Q: A methionine sits in the middle of this site on the YbaB/EbfC DNA-binding family protein from Micromonosporaceae, and a 63-residue minibinder lies across it.

The target is: MTAADRGLEQAAADYARHRAFAIEAHRRMAAVSATMTSPQGLVTATVGAQGELRALTFNSQDYRRMAPAELARTVLDTVARARQSVLQQLLGELPEAPVGGLSVRDLMEGTADLERLLPERLDLDGLPFTRRPGGHGL

The starting binder is: MSEEEEREEVREVRRRIIRFLLYELNLGFDRMIRKAEEIGNPPIVKNLKARQRKVQKEIEALQ

A model of the two together, with the target as the first chain:
């Protein structure tokens, strides 16, 4: 095996690890959910992976003592906190390694320029590939 | 922020994460293609470019 063949084999191995990470991250993102309960335990909300409200439960009859506007704010706040928990779980699926000197977490939090993260074509070093000698490529 | 806006924020974050993962894969294809060109293996280069185009189409679809 030549040095050039070894370089391609290394690039393919790096790609395969990256692909496996991406597939697993995508699967975990699909399974994300969060359940939050309001202060004093009145309302419980569950939010799913797309930010959808899945369940809303009143845990006692104390809501009957609340003004309607107060109750609505309590429900909306509880749902918003559940969605924030979903967002934090999603951000935990991101790699910490930078792309072009920036992290995806910085981009999602508004601290980075999207165009620096998403080049149309990156011109780094050339890397050949051969997956199986005498068989299919990739 | 309205309920609809909060839901869209979650979907936007998911879309951006997926685009990032696909761009990383696209960079991996660039590296592999250049190495295959250095070796001088046209069938492998053609195969890698075809697979890279699929990734690029997925990135475009996530707009």

How do they meet?

A: All structures and shifts in binding here come from computation, not measurement. The binder's first helix runs from the target's R83 and L87, past that methionine, M29, and along the target's opening helix to L8 and A4. This design is the first baseline.

Q: The binder's L21 rests on target F21 and A22, while its E38 has no lasting contact. What's L21K+E38D likely to do to binding?

A: Likely diminish it greatly. No reliable pose emerges. A charge in a nonpolar contact is the probable cost, though the two changes aren't separated.

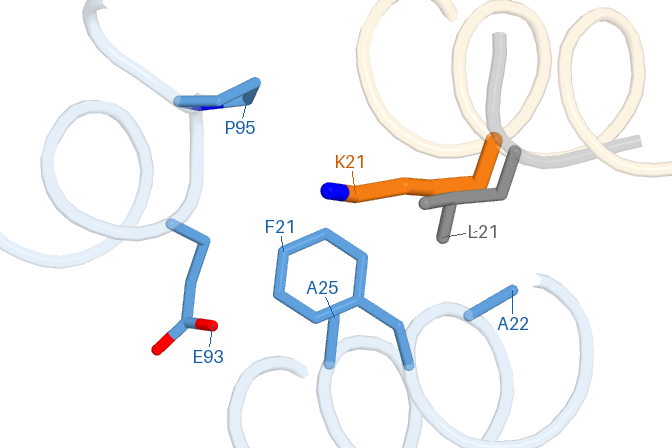
L21K near target F21, A22 and A25, with the old side chain gray, the new one orange and target residues blue. Only one of the repeated predictions is pictured each time, with dashes for its possible hydrogen bonds; the text counts only contacts that most of the models share.

Q: R19 only grazes target L114 and L118, and R31 has no regular partner. In which direction does R19H+R31M push binding?

A: Sharply downward, by prediction. M31 reaches target A11 and H19 holds nothing, while the binder shifts and its F20 leaves target L117. These contacts don't explain so large a drop.

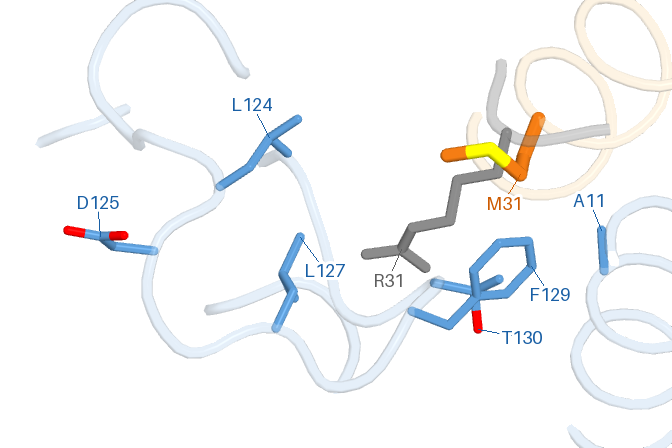
R31M with target A11, L127 and F129.

Q: R34 is free of the target, and K35 lies against target G7 and L8. What's the verdict on R34A+K35Y?

A: Unfavourable, with far weaker predicted binding. The mutant can't be placed with confidence, so the cause is unclear.

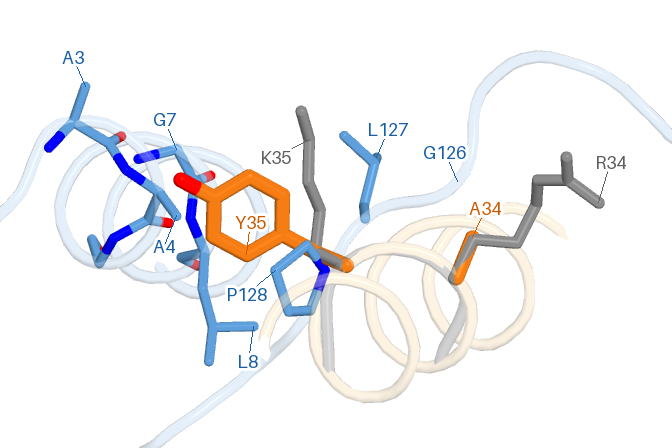
K35Y and R34A laid onto the baseline pose, near target A4, G7 and L8.

Q: L27 just brushes target V99. Paired with the same change at the unengaged R34, what's L27R+R34A likely to do?

A: Likely next to nothing, so the baseline stays. Neither new residue holds the target, and binder F20 loses target L117 as the pose shifts. Both positions seem to contribute little.

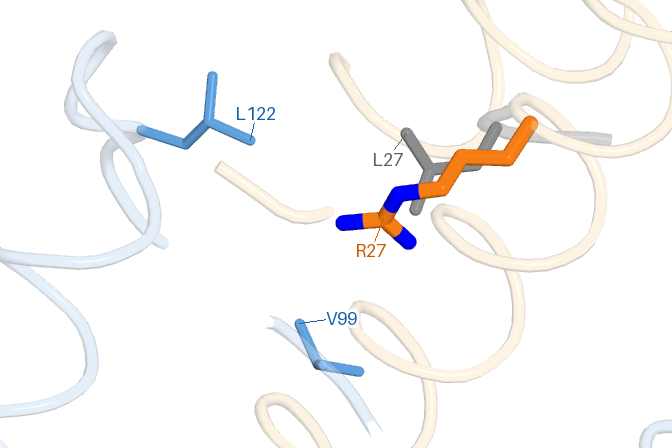
L27R beside target V99 and L122.

Q: R7 touches target G51, E52 and R83, whose positive charge is close to its own. A36 skims target L127. Which way does R7Y+A36V push binding?

A: Far downward in the model. The binder takes a different pose, with Y7 on target G51 and R83, and V36 grazing L8. Removing the like charge isn't enough, perhaps because arginine also suits the target's acidic E52.

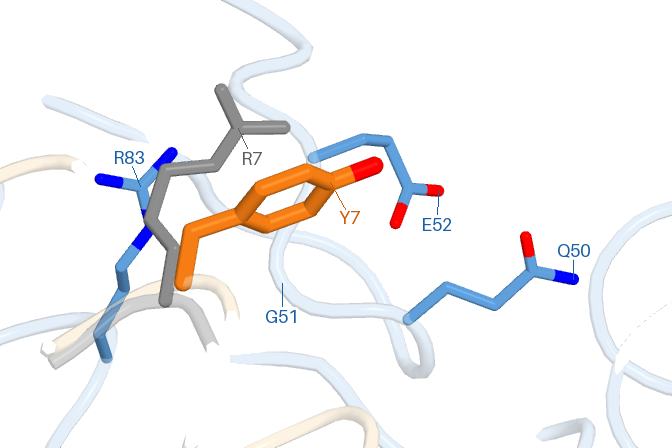
R7Y near target G51, E52 and R83, with the old binder laid onto the new pose.

Q: Besides R7, take R11, which brushes target Q50, and M32, nestled among target L8, A11, A12, Y15 and F129. What's the verdict on R7N+R11Q+M32E?

A: Unfavourable: expected binding is much weaker, with no dependable pose. Glutamate in the methionine's greasy patch is a plausible cause, but the other changes may share the blame.

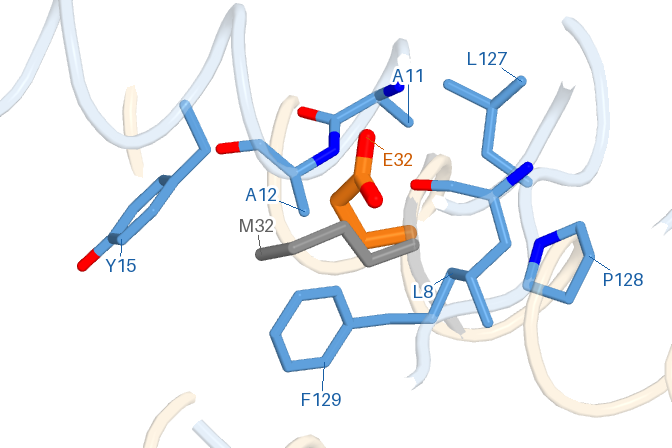
M32E laid onto the baseline pose, among target L8, A11, A12 and Y15.

Q: E9 touches target L87, and F29 touches target Y15. R14 hydrogen-bonds to the target's M29 backbone and lies against M29, Q50 and L90. What's E9W+R14V+F29R likely to do?

A: Likely weaken binding severely. The binder's placement becomes uncertain. Valine's side chain can't make that hydrogen bond, and R29 replaces an aromatic contact with a charge, so either could be responsible.

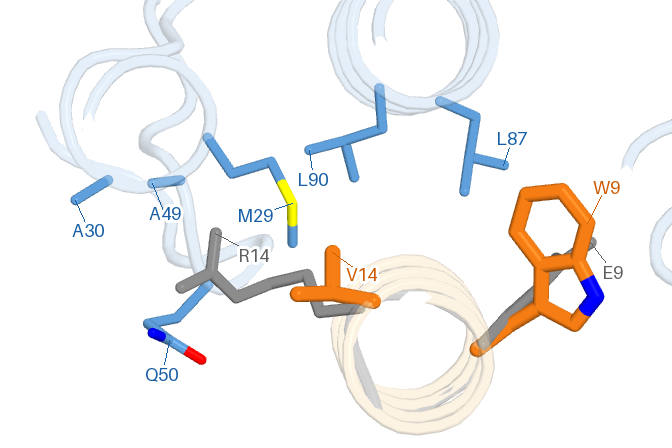
R14V and E9W laid onto the baseline pose, near target M29, Q50, L87 and L90.

Q: Take E9 and R14 again, with L48, a second-helix residue that doesn't engage the target. In which direction does E9F+R14E+L48N push binding?

A: Steeply downward, as modelled, and no pose is trustworthy. Glutamate can't donate the arginine's hydrogen bond, and losing a leucine might loosen the binder's own fold.

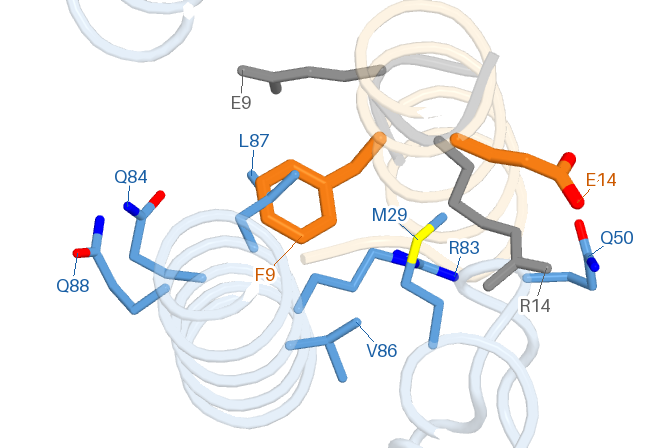
R14E and E9F laid onto the baseline pose, near target M29, Q50 and L87.

Q: I18 sits on target H26 and M29. E24 meets target V99, which L27 only grazes. What's the verdict on I18F+E24I+L27I?

A: Unfavourable, with a large predicted loss. F18 keeps its partners and adds target E109 and G110, I24 moves to target H18, and I27 still grazes V99. Binder F20 loses target L117. The bulky ring may gain its contacts by displacing the helix.

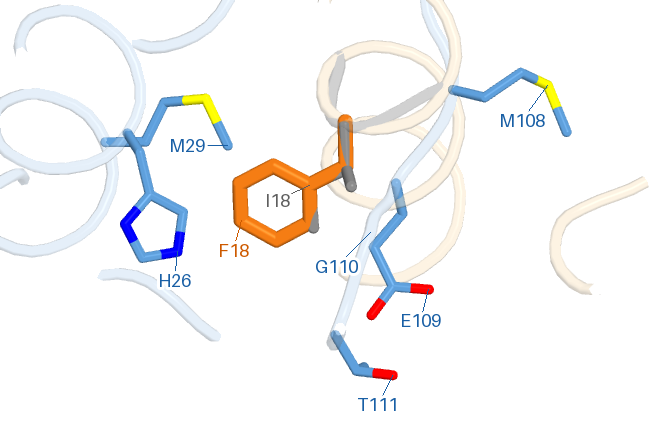
I18F near target H26, M29, E109 and G110, with the old binder laid onto the new pose.

Q: With L21 on target F21 and A22, E24 on target V99, and M32 in its nonpolar patch, what's L21F+E24D+M32Y likely to do to binding?

A: Likely cut it sharply. The new phenylalanine adds target A25 and P95, and D24 hydrogen-bonds to target H18. But Y32 lacks the contacts with target A11 and F129, and binder R14 stops resting on M29. The rings may be too large to let the helix seat as before.

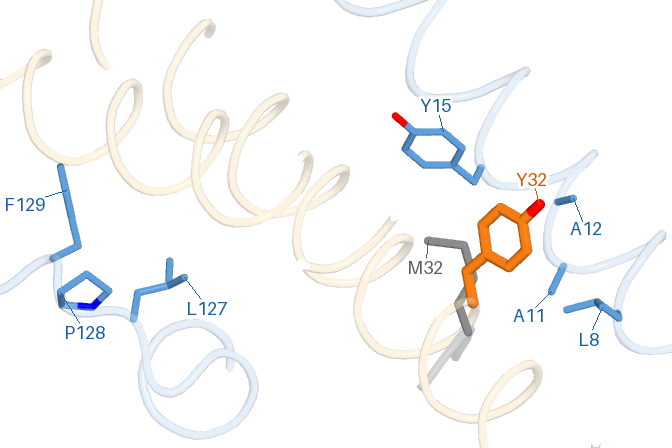
M32Y among target L8, A11, A12 and Y15.

Q: V10 fits against target Q50, G51 and L87, and I39 against target A4 and L8, while L48 has no partner. Where does V10Y+I39T+L48M push binding?

A: A long way down, the prediction says, leaving no credible pose. Tyrosine probably crowds the close approach to the target's glycine, and threonine offers L8 less nonpolar surface.

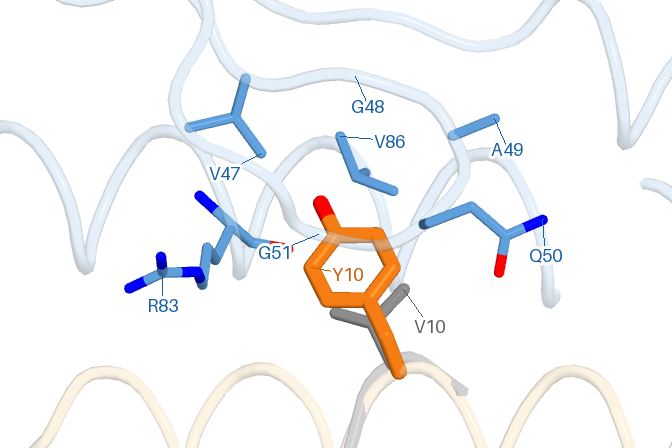
V10Y laid onto the baseline pose, near target Q50, G51 and R83.

Q: R14 bonds to the target's M29 backbone, E24 touches target V99, and R34 is unengaged. What's the verdict on R14Y+E24V+R34A?

A: Favourable: predicted binding improves, and all three changes enter the baseline. Y14 hydrogen-bonds to target H26 and lies against M29, A49, Q50 and L90. V24 touches target H18 and V99, and A34 stays free. At target R83, binder E3 gains a backbone hydrogen bond while E6 loses its salt bridge. Tyrosine plausibly suits a largely nonpolar hollow with a histidine at its edge, though this mutant doesn't isolate it.

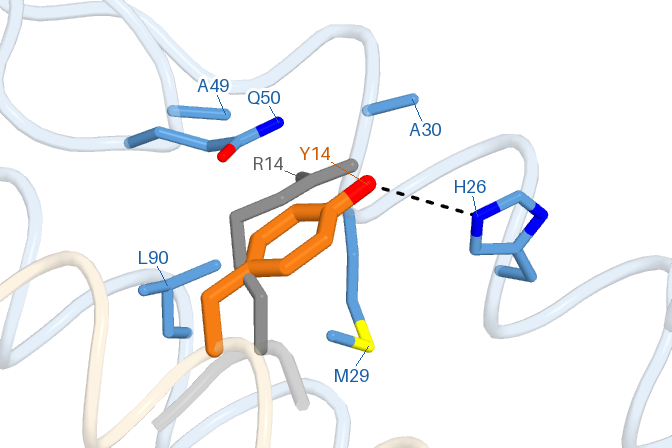
R14Y among target H26, M29, A49, Q50 and L90.

Q: E6 now only brushes target A80 and R83, and Y14 fills that hollow. What's E6D+Y14V likely to do to binding?

A: Likely diminish it greatly. D6 brushes the same residues, but V14 retains only target M29, and binder I18 loses target H26. Valine appears too short for the hollow, and it has no hydroxyl to offer.

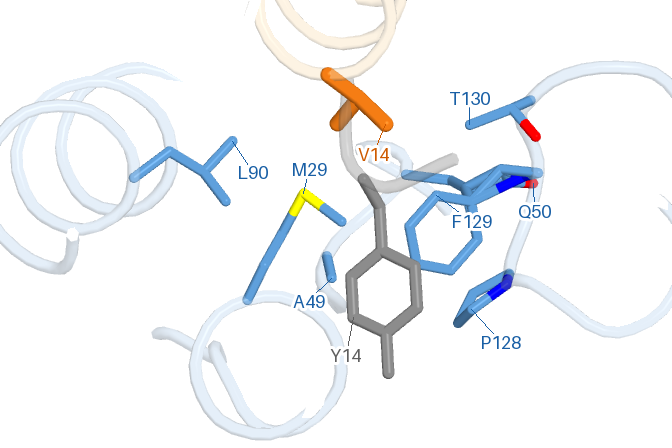
Y14V with target M29, A49, Q50 and L90.

Q: Y14 bonds to target H26, I39 touches target A4 and L8, and K54 skims target D125. In which direction does Y14F+I39L+K54E push binding?

A: Downward, by prediction. F14 keeps the ring's other contacts and adds target A30, but the bond to H26 is gone. L39 adds target D5, and E54 holds nothing. That suggests the hydroxyl matters, although the accompanying changes may contribute.

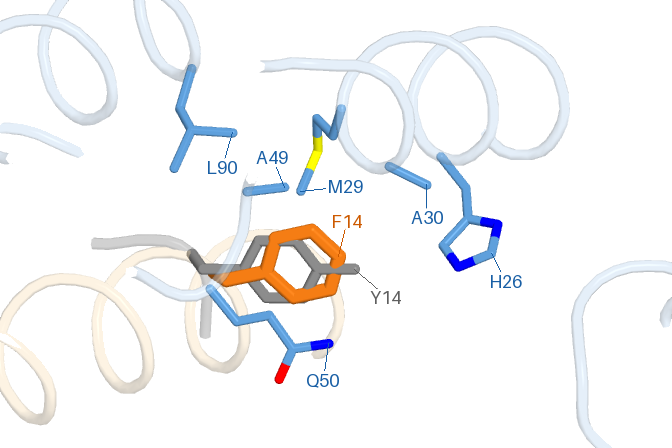
Y14F among target H26, M29, A30 and Q50.

Q: K35 lies on target G7 and L8, and Q56 hardly reaches target L122. What's the verdict on K35T+Q56S?

A: Unfavourable, with much weaker modelled binding. T35 keeps only L8, and S56 has no partner. Binder M32 also loses target L8, and V13 loses target L90. Threonine may be too short to support this end of the interface.

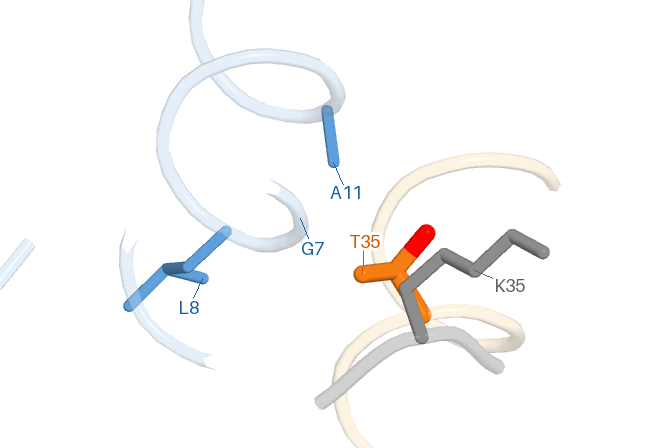
K35T beside target G7, L8 and A11.

Q: R7 now rests on target G51 and R83, with I39 still on target A4 and L8. What's R7D+I39L likely to do?

A: Likely reduce binding drastically. No convincing pose remains. Aspartate might seem a match for the target's R83, but it is short and could be repelled by the target's E52. The leucine can't be cleared either.

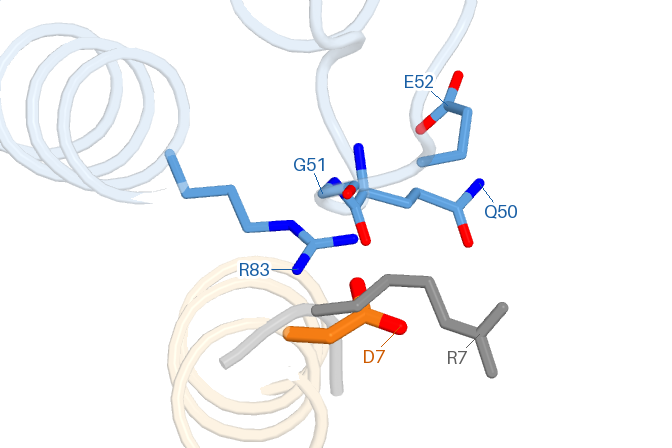
R7D near target Q50, G51, E52 and R83.

Q: Back to K35, on target G7 and L8, along with E58, which has no stable contact. Which way does K35Y+E58M push binding?

A: Upward in the prediction, and both changes join the baseline. Y35 spreads over target A4, G7, L8 and A11, while M58 stays unengaged. Binder R31 now touches target A11 and forms a salt bridge with D14, and Y14 adds target A30. Glycine and alanines probably leave a flat bed for the ring. K35Y fares badly with R34A on the starting design, so its value seems to depend on the surrounding sequence.

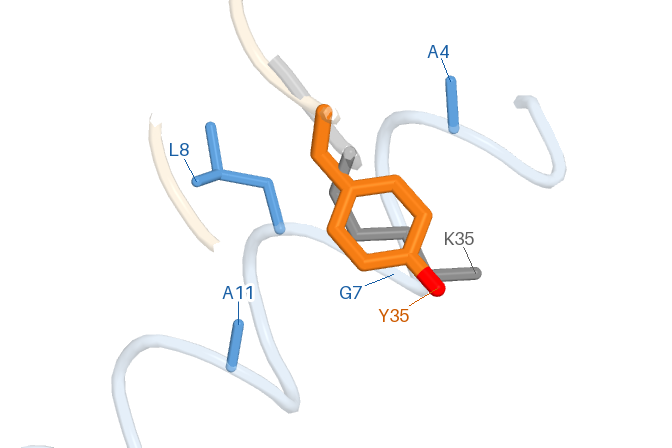
K35Y against target A4, G7, L8 and A11.

Q: R31 has that salt bridge, and M32 touches target L8, A11, A12 and Y15. What's the verdict on R31I+M32I?

A: Unfavourable: computed binding falls steeply, and the pose is unresolved. Isoleucine can't pair with the target's D14, and its branched shape may fit the patch less well than flexible methionine.

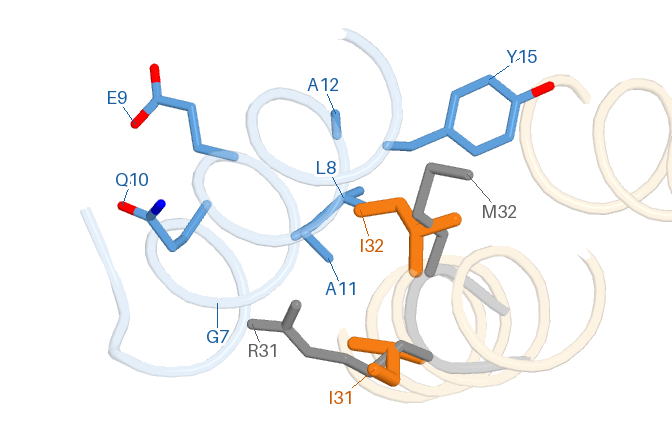
M32I and R31I laid onto the baseline pose, near target L8, A11, A12 and Y15.

Q: Y14 bonds to target H26, M32 holds its patch, and I39 touches target A4, D5 and L8. What's Y14F+M32F+I39P likely to do to binding?

A: Likely diminish it by a wide margin. F14 loses target H26, A30 and L90, F32 loses target Y15, and P39 holds nothing. Binder L25 also leaves target Y15 and H18. Proline may disrupt the helix, compounding the lost hydrogen bond.

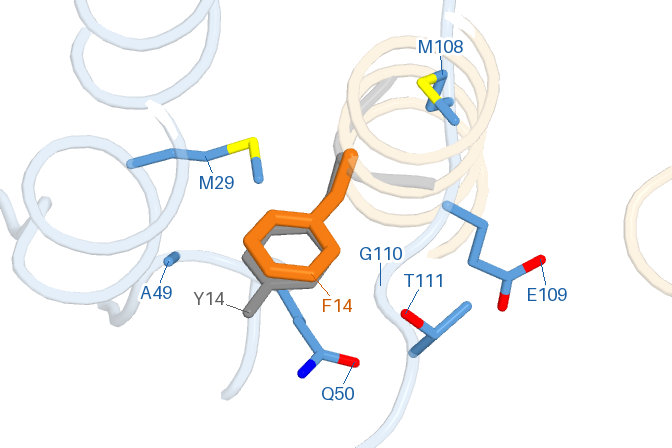
Y14F near target M29, A49 and Q50, with the old binder laid onto the new pose.

Q: Which design comes out best overall?

A: The one carrying R14Y+E24V+R34A+K35Y+E58M, which has a confidently modelled interface and is predicted to bind better than the start.

Its sequence is: MSEEEEREEVREVYRRIIRFLLYVLNLGFDRMIAYAEEIGNPPIVKNLKARQRKVQKMIEALQ

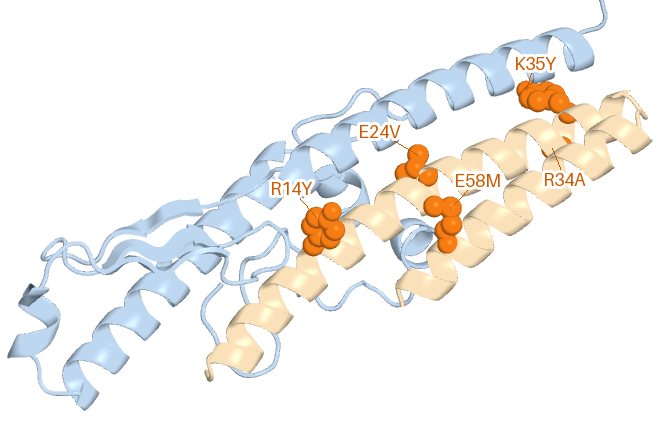
The final complex, with the target pale blue, the binder pale orange and side chains that differ from the start as orange spheres.

Q: So what does this target want from a binder?

A: The predictions favour a long helix with a mostly nonpolar face. In the middle, they favour tyrosine at binder position 14, its ring against target M29 and L90 and its hydroxyl bonded to H26. Around it, the aliphatic V10, V13, I17, I18, L21 and L25 cover the target from L87 across to Y15.

At one end, binder E3 pairs with target R83, and R7 lies by target G51 and E52. At the other, flexible M32 and nonpolar I39 flank target L8, and R31 pairs with target D14. In this setting, Y35 suits the target's small A4, G7 and A11.

The predictions disfavour charges at binder positions 21 and 32, rings at 10, 18, 21 and 32, short side chains at 14 and 35, proline at 39, and replacing R7. Each of those changes comes with others, so these are inferences, and extra contacts alone don't guarantee better predicted binding.